The target is a FecR protein domain-containing protein from Rhodospirillales.

Target sequence: MRLVRNLAILLLFLQSGSAWADDAIGYLKSAEGTTLVMRGEGTMPIAIGDPVFVADLLIVKGSGSMGITFIDNSQLSLGSGSQLKLTSFEFVPKEEKLSFVTELLKGTLLYVSGVIAKLSPDSVSVVTPVATLSVRGTKFLARVDD

Starting antibody Fv, numbered sequentially along each chain: VH: QVQLVQSGAEVKKPGSSVKVSCKASGGASIDEGISWVRQAPGQGLEWMGWINSAIDKTNYAQKFQGRVIITADESSNTAYMELNSLKSEDTAVYYCAKDNHKIGKRPQERSSEGFGIWGQGTMVTVSS VL: DIVLTQTPLSLPVSLGDQASISCRSSQSLLYSDGNNYLHWYLQKPGQSPKLLIYKASNRASGVPDRFSGSGSGTDFTLKISRVEAEDLGVYFCSQDFEPYRYTFGAGTKLELK

Modelled complex:
Amino acid sequence: MRLVRNLAILLLFLQSGSAWADDAIGYLKSAEGTTLVMRGEGTMPIAIGDPVFVADLLIVKGSGSMGITFIDNSQLSLGSGSQLKLTSFEFVPKEEKLSFVTELLKGTLLYVSGVIAKLSPDSVSVVTPVATLSVRGTKFLARVDD
Amino acid sequence: QVQLVQSGAEVKKPGSSVKVSCKASGGASIDEGISWVRQAPGQGLEWMGWINSAIDKTNYAQKFQGRVIITADESSNTAYMELNSLKSEDTAVYYCAKDNHKIGKRPQERSSEGFGIWGQGTMVTVSS
Amino acid sequence: DIVLTQTPLSLPVSLGDQASISCRSSQSLLYSDGNNYLHWYLQKPGQSPKLLIYKASNRASGVPDRFSGSGSGTDFTLKISRVEAEDLGVYFCSQDFEPYRYTFGAGTKLELK
Repeated sequence: MRLVRNLAILLLFLQSGSAWADDAIGYLKSAEGTTLVMRGEGTMPIAIGDPVFVADLLIVKGSGSMGITFIDNSQLSLGSGSQLKLTSFEFVPKEEKLSFVTELLKGTLLYVSGVIAKLSPDSVSVVTPVATLSVRGTKFLARVDD
Repeated sequence: QVQLVQSGAEVKKPGSSVKVSCKASGGASIDEGISWVRQAPGQGLEWMGWINSAIDKTNYAQKFQGRVIITADESSNTAYMELNSLKSEDTAVYYCAKDNHKIGKRPQERSSEGFGIWGQGTMVTVSS
Repeated sequence: DIVLTQTPLSLPVSLGDQASISCRSSQSLLYSDGNNYLHWYLQKPGQSPKLLIYKASNRASGVPDRFSGSGSGTDFTLKISRVEAEDLGVYFCSQDFEPYRYTFGAGTKLELK
């Protein structure tokens, strides 16, 4: 544990004010090959069970793959050479705060619909360098050429 | 054992170029970013630039912009620093270094934890 | 650029002394995440720098507990509670408050009287 920040985080957590422990939007469920996350300024290995957050850049190097399950039960699978930014995710159905926006910079993704897409299909989109793609149906495949 | 191993010392003439290599091994990966730092004789440390081959990004210190080229070869897990138009003031030991980035459990937390891994250094001497 | 000023530039000691080295920053290094992005390194003669303290007060792996870092904002201190021969060398502070705009202090030479 990071000593100084962990003490401050622990104090906030003990006072039930720790929003950071509740901010994960999904978890890595599968990984093959080299799978990385860029969170802030550094890139680091990410493993099965690790959380993902808004603003993360998910990276699959070479011939690998990565699968993520989100807290609305939606799923994303990333194929070889993929880079995906988790741009926006809001899942508060009782307040009608529903959003799932990703930015596919390279490679391929497969999206499998969850609760956000069922309640508000227009709130789910994939942004590419050339277009914003609306998600339709229960499965959606997108690809960005190098 | 995590290592960064650099190429050997070089003697260069003014106006020429030098290319220093930095091979990561023992679990270290250039996909996690590599910085270059130099130290002139009897002087302090000076950051030159950085590459992250996982995202195809480079950043250069303003002082070196236009003279430095940092590249990577992922198949050999090796980074390179090329400094052009050498002058006598470029005589220095050149280090590659790797930040101890740590994945946190908080979304907006910066990952930087300083340069925990350094190459052994490469002496570059520029003499007329 | 953020300027780091170290004092003293030379610190003669006897083995067993307490030593204290200051680093002052031209602007605050306290980031919005609550951390101070100030790090300390030791460079022994003929060797690469080695990380001692990161984010003002955290000891790097394998660093003895006689080393401690403190401070926040613009003023930082590295303390060695009891100097040993292996502690001799040049100590540098560094900052990366702005990502990829690293700067270093000029160094403090810890040497025998």

All structures and binding effects here are computed, not measured.

Round 1. The reference, meaning the best design so far, is initially the starting antibody. Its heavy and light chain residues carry H: and L:, while target residues have no prefix. H:H101 rests against E41, G42 and M44, H:R106 touches W20, and the H:S112 backbone hydrogen-bonds to E41. Does H:H101->I + H:R106->S + H:S112->A make the antibody less effective at binding?

Prediction: Yes, far less effective. No reliable bound arrangement emerges, so the loss cannot be traced to a particular contact or edit.

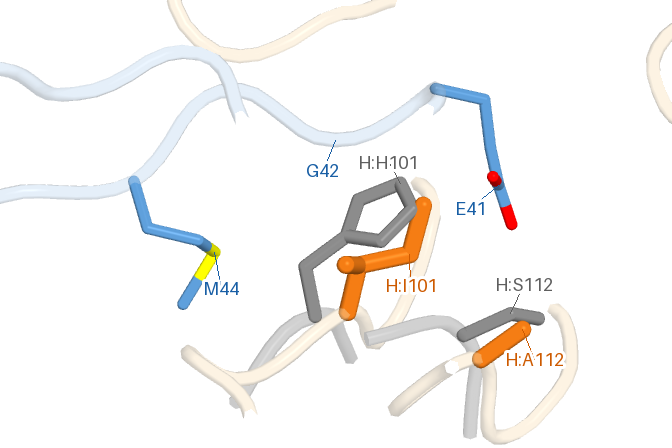
H:H101->I + H:S112->A near E41, G42 and M44, with old side chains gray, new ones orange and target residues blue. Only one of the repeated predictions is pictured each time, with dashes for its possible hydrogen bonds; the text goes by what most predictions agree on, which may be fewer bonds.

Round 2. H:E109, in CDR-H3, has no lasting contact with the target. Does the H:E109->I variant outperform the reference at binding?

Prediction: Yes, it outperforms, and becomes the reference. The isoleucine only grazes G40, but the antibody shifts: H:I103 gains G42 and T43, and H:K105 forms a salt bridge with D50, while bonds to K61, T43 and Q83 are lost. The benefit probably comes from reseating the loop.

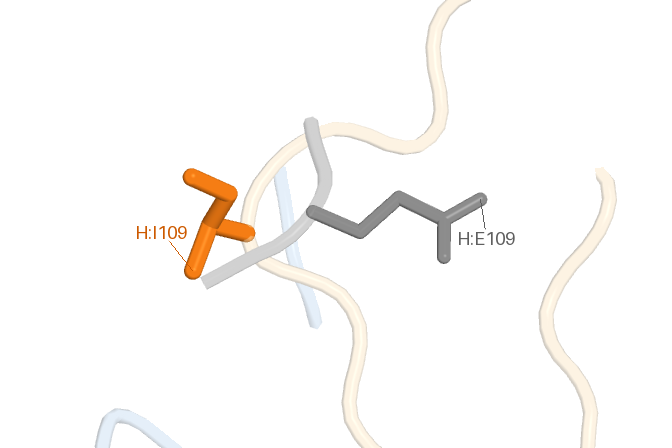
H:E109->I, with the old binder laid onto the new pose.

Round 3. H:D31, in CDR-H1, now only brushes L36, T43 and K61. Is the H:D31->Y variant expected to keep, gain or lose binding?

Prediction: Likely to gain binding, so the edit is kept. Tyrosine lies against T34, L36 and K61, and its ring plausibly covers this partly nonpolar patch better than a short carboxylate. H:N52 also regains its hydrogen bond to T43, H:A54 meets T43, and H:D56 pairs with K61.

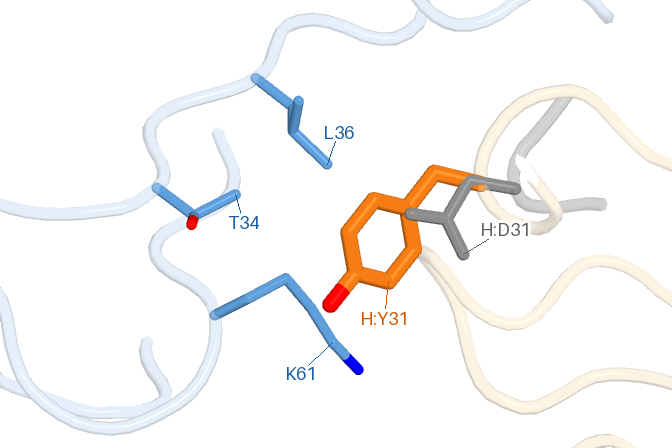
H:D31->Y with T34, L36 and K61.

Round 4. H:A54, in CDR-H2, sits against T43. What consequence does H:A54->V have for binding?

Prediction: Binding becomes much weaker. Valine reaches L36 and I59 as well as T43, but H:S53 and H:D56 lose their bonds to K61, and H:Q108 loses a backbone hydrogen bond with G40. The branched side chain probably pushes its neighbors out of position.

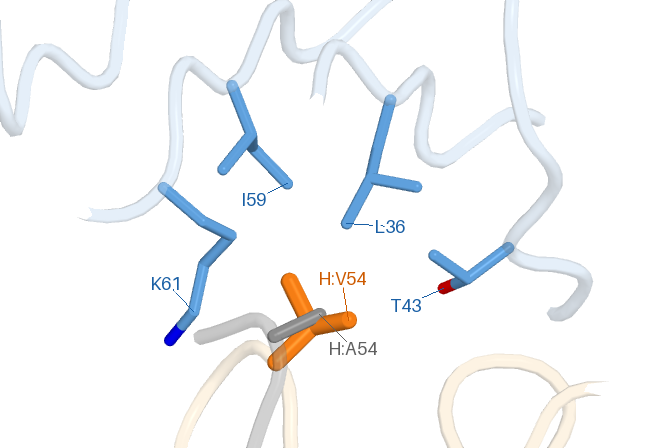
H:A54->V with L36, T43, I59 and K61.

Round 5. H:E32 skims T43, H:F115 has no persistent target contact, and L:Y100, in CDR-L3, leans on E41 and hydrogen-bonds to its backbone. Is H:E32->Q + H:F115->L + L:Y100->H likely to gain or lose affinity?

Prediction: Likely to gain affinity, and all three edits join the reference. The edited heavy chain positions make no new contacts, while L:H100 stays against E41 without the hydrogen bond. L:P99 returns to E41 and H:Q108 leaves R39. These contacts do not clearly explain the gain, and no single edit can take the credit.

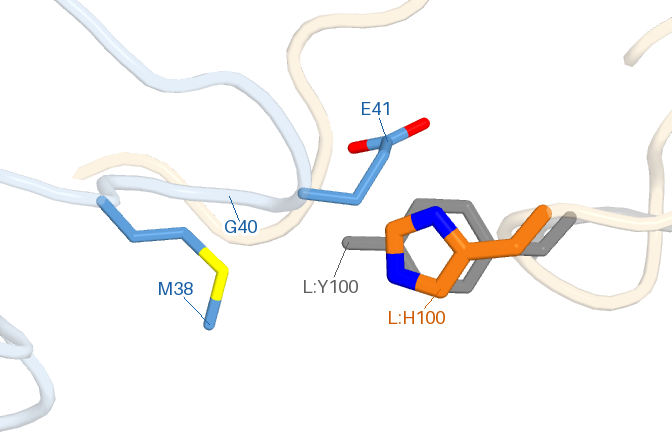
L:Y100->H with M38, G40 and E41.

Round 6. H:A54 touches T43, H:I55 touches M38, and H:S111 hydrogen-bonds to R39, E41 and G42, largely through their backbones. Is H:A54->Y + H:I55->W + H:S111->L predicted to strengthen or weaken binding?

Prediction: It weakens binding greatly, and the complex cannot be modelled with confidence. Two large rings may crowd CDR-H2, and leucine lacks serine's hydrogen-bonding hydroxyl, but these effects cannot be separated.

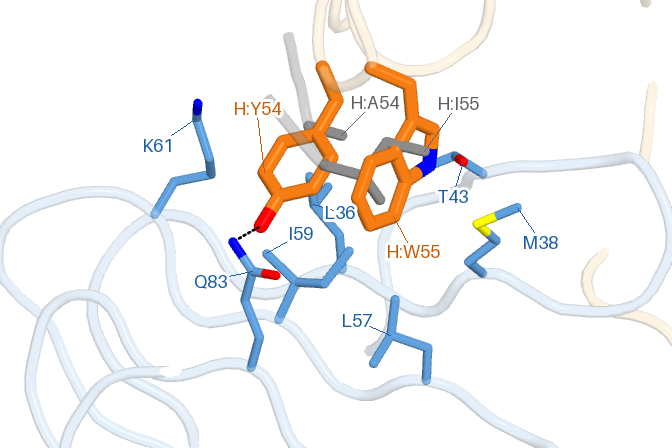
H:A54->Y + H:I55->W with L36, M38, T43 and neighboring target residues.

Round 7. H:A54 offers T43 just a methyl group. Does H:A54->M render the antibody less effective at binding?

Prediction: Yes, less effective. Methionine contacts L36 and T43, while H:Y31 trades K61 for T43 and P45. Crowding again seems likely, with a flexible, unbranched chain perhaps easier to accommodate than valine.

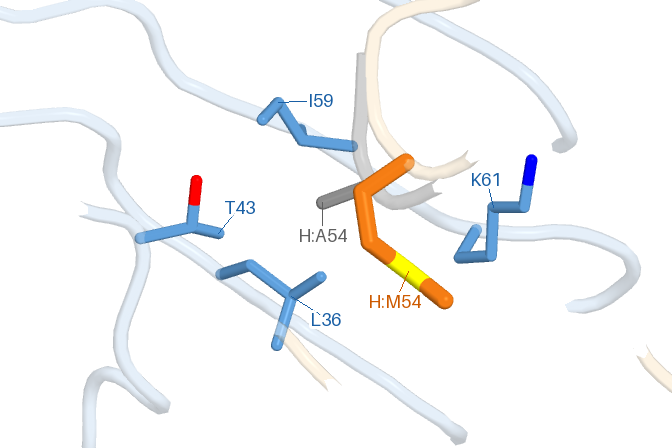
H:A54->M with L36, T43, I59 and K61.

Round 8. In CDR-H3, H:H101 covers E41 and G42, H:I103 spans R39, G42, T43 and M44, and the H:S112 backbone bonds to E41. Does H:H101->K + H:I103->Q + H:S112->N outperform the reference?

Prediction: No, it underperforms by a wide margin. H:K101 and H:N112 preserve the old contacts, and the lysine adds a hydrogen bond to the E41 backbone. However, H:Q103 retains only R39 and M44, H:K105 leaves D50 and P51, and H:S111 loses R39. The loop seems to fit less snugly, though the responsible edit is uncertain.

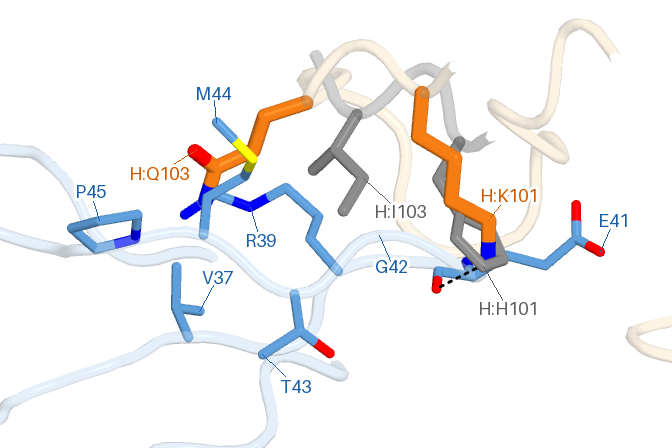
H:H101->K + H:I103->Q with R39, E41, G42, T43 and M44.

Round 9. H:K105, in CDR-H3, forms a salt bridge with D50 and lies along P51. Should H:K105->R keep, gain or lose binding?

Prediction: Likely to keep it, and the reference stays unchanged. Arginine makes the same contacts, as might be expected of another long, positive side chain.

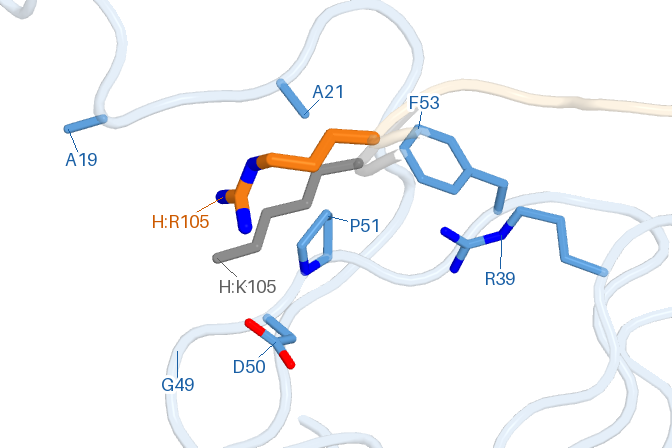
H:K105->R with R39, D50, P51 and F53.

Round 10. The small, uncharged H:A54 abuts T43. What does H:A54->D do to binding?

Prediction: Binding becomes much weaker. Aspartate touches L36, hydrogen-bonds to T43 and forms a salt bridge with K61, yet H:Y31 loses L36 and K61, and H:N52 loses T43. The new bonds apparently displace existing interactions, and partly burying a charge may add to the cost.

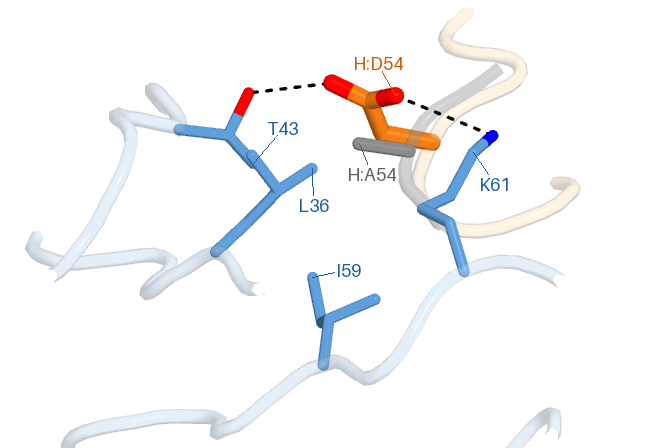
H:A54->D with L36, T43, I59 and K61.

Round 11. H:D56, in CDR-H2, pairs with K61 and K106 and hydrogen-bonds to Q83. H:P107 rests on D23 and F53, and L:H100 on E41. Is H:D56->E + H:P107->F + L:H100->Y likely to gain or lose affinity?

Prediction: Likely to lose a great deal of affinity. The antibody moves, with H:F107 meeting a different patch that includes E103, L105 and V127. H:E56 merely touches K61, and L:Y100 has no stable partner. Phenylalanine may draw the loop away, but its effect is not isolated.

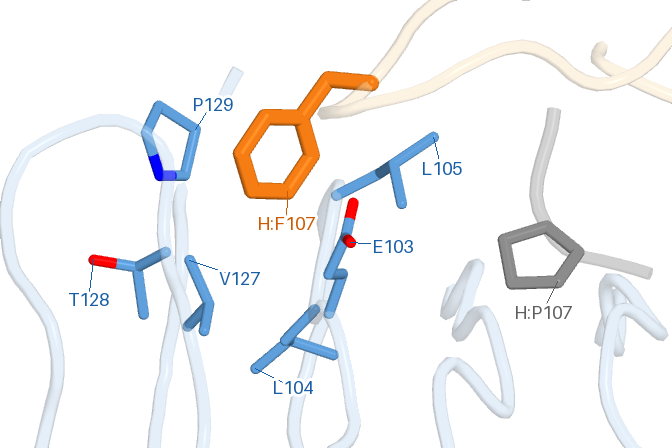
H:P107->F with target E103, L105, V127, T128 and P129, the old binder laid onto the new pose.

Round 12. H:S53, in CDR-H2, hydrogen-bonds to K61 through its own backbone. Is H:S53->L predicted to strengthen or weaken binding?

Prediction: Neither; binding stays about the same, and the edit is not kept. The hydrogen bond survives, presumably because it needs no particular side chain. Framework residue H:E74 loses its salt bridge with K61 at no evident cost.

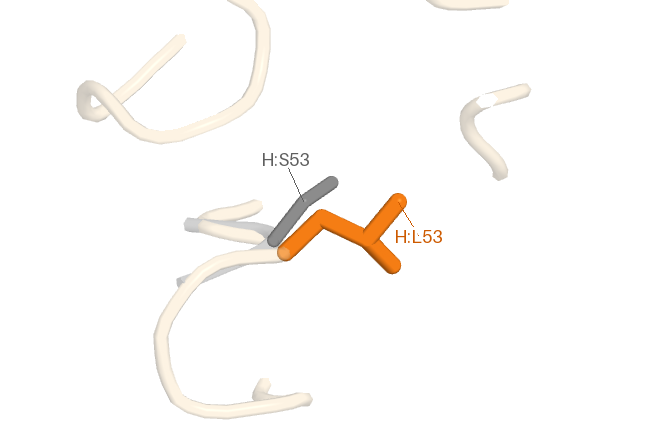
A close-up of H:S53->L.

Round 13. H:N52 hydrogen-bonds to T43, H:D56 engages K61, K106 and Q83, and the H:S112 backbone bonds to E41. Does H:N52->H + H:D56->E + H:S112->R make binding less effective?

Prediction: Yes, far less effective. H:E56 keeps both salt bridges, H:H52 touches M38 and H:R112 lies against E41, but all three positions lose their hydrogen bonds. This suggests that matching charges cannot replace the precise fit of the shorter residues.

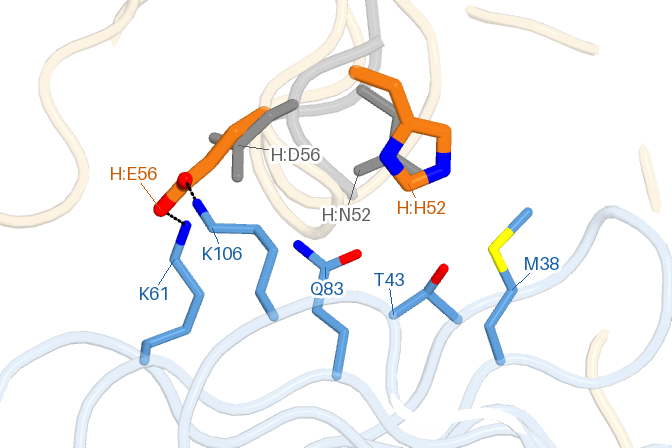
H:N52->H + H:D56->E with M38, T43, K61, Q83 and K106.

Round 14. H:K105 contacts both the charged D50 and the nonpolar P51. Does the H:K105->Y variant outperform the reference?

Prediction: No, they perform alike, and lysine stays. Tyrosine keeps P51 without the salt bridge, so that charge pair appears dispensable, or at least replaceable by ring packing.

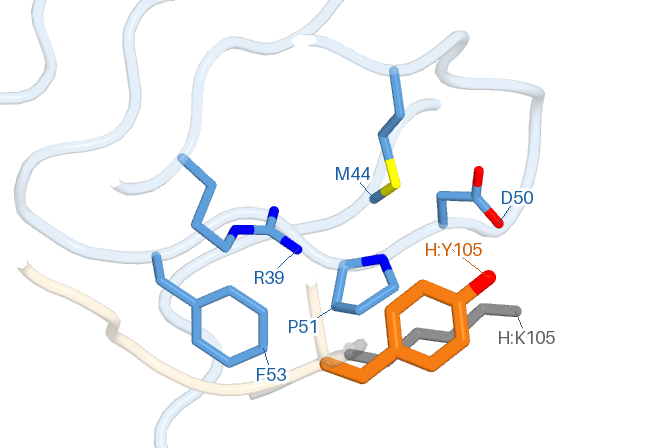
H:K105->Y with R39, M44, D50, P51 and F53.

Round 15. H:H101 lies over E41 and G42. Is H:H101->V expected to keep, gain or lose binding?

Prediction: Likely to lose binding. Valine touches the same residues, but H:K105 parts from D50 and P51. Given round 14, the lost salt bridge alone is an unlikely cause; histidine may help hold the whole loop in place.

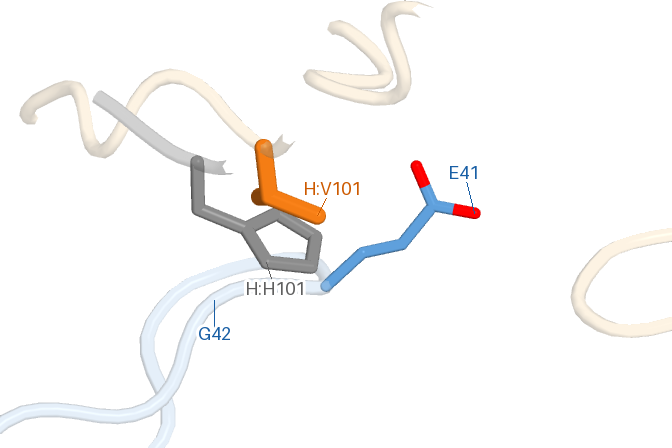
H:H101->V with E41 and G42.

Round 16. H:A54 meets T43, the H:G104 backbone hydrogen-bonds to R39, and H:P107 sits on D23 and F53. How does H:A54->Q + H:G104->W + H:P107->E affect binding?

Prediction: Binding becomes much weaker, with no dependable placement on the target. Possible causes include crowding at H:54, a loop reshaped by losing glycine and proline, and repulsion between the new glutamate and D23.

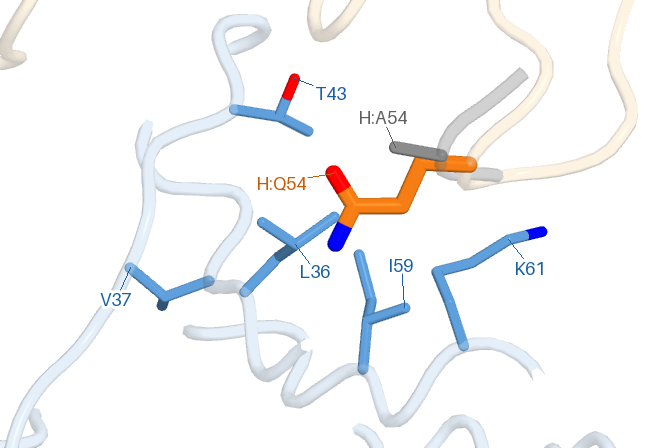
H:A54->Q with L36, T43, I59 and K61, the variant laid onto the earlier design's pose.

The best design is the reference from round 5, carrying H:D31->Y + H:E32->Q + H:E109->I + H:F115->L + L:Y100->H. It is predicted to bind far better than the start, with a confidently modelled interface.

Final sequence: VH: QVQLVQSGAEVKKPGSSVKVSCKASGGASIYQGISWVRQAPGQGLEWMGWINSAIDKTNYAQKFQGRVIITADESSNTAYMELNSLKSEDTAVYYCAKDNHKIGKRPQIRSSEGLGIWGQGTMVTVSS VL: DIVLTQTPLSLPVSLGDQASISCRSSQSLLYSDGNNYLHWYLQKPGQSPKLLIYKASNRASGVPDRFSGSGSGTDFTLKISRVEAEDLGVYFCSQDFEPHRYTFGAGTKLELK

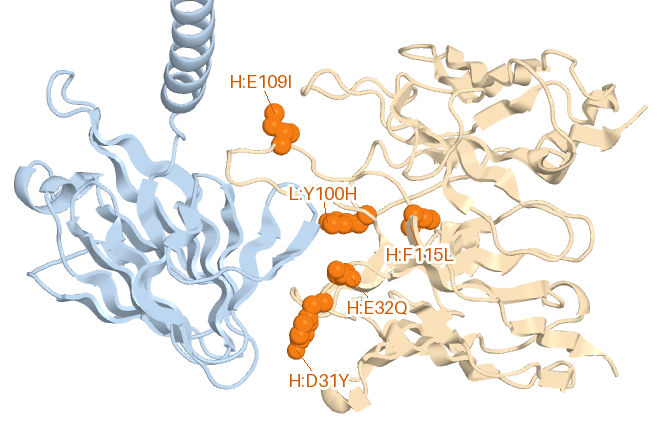
The final complex, with the target pale blue, the binder pale orange and side chains that differ from the start as orange spheres.

The predictions favor a binder whose CDR-H3 grips the target from R39 to M44. That means histidine at H:101, a hydrophobic H:I103, the backbone of H:G104, and small polar residues at H:111 and H:112, with H:R110 and CDR-L3 surrounding E41 and H:P107 against D23 and F53. Of these, only H:101 is tested alone; the rest are inferred from contacts or combined edits. Isoleucine is preferred to glutamate at H:109, probably for its effect on the loop.

Around K61, the predictions favor an aromatic H:Y31 reaching T34 and L36, a nonpolar H:I55 on M38 and, less certainly, the short side chains of H:N52 for T43 and H:D56 for K61, K106 and Q83. H:53 tolerates leucine, and H:105 arginine or tyrosine. The predictions argue against replacing several CDR-H3 contact residues at once and, most consistently, against enlarging H:A54, where added contacts come at the expense of neighboring ones.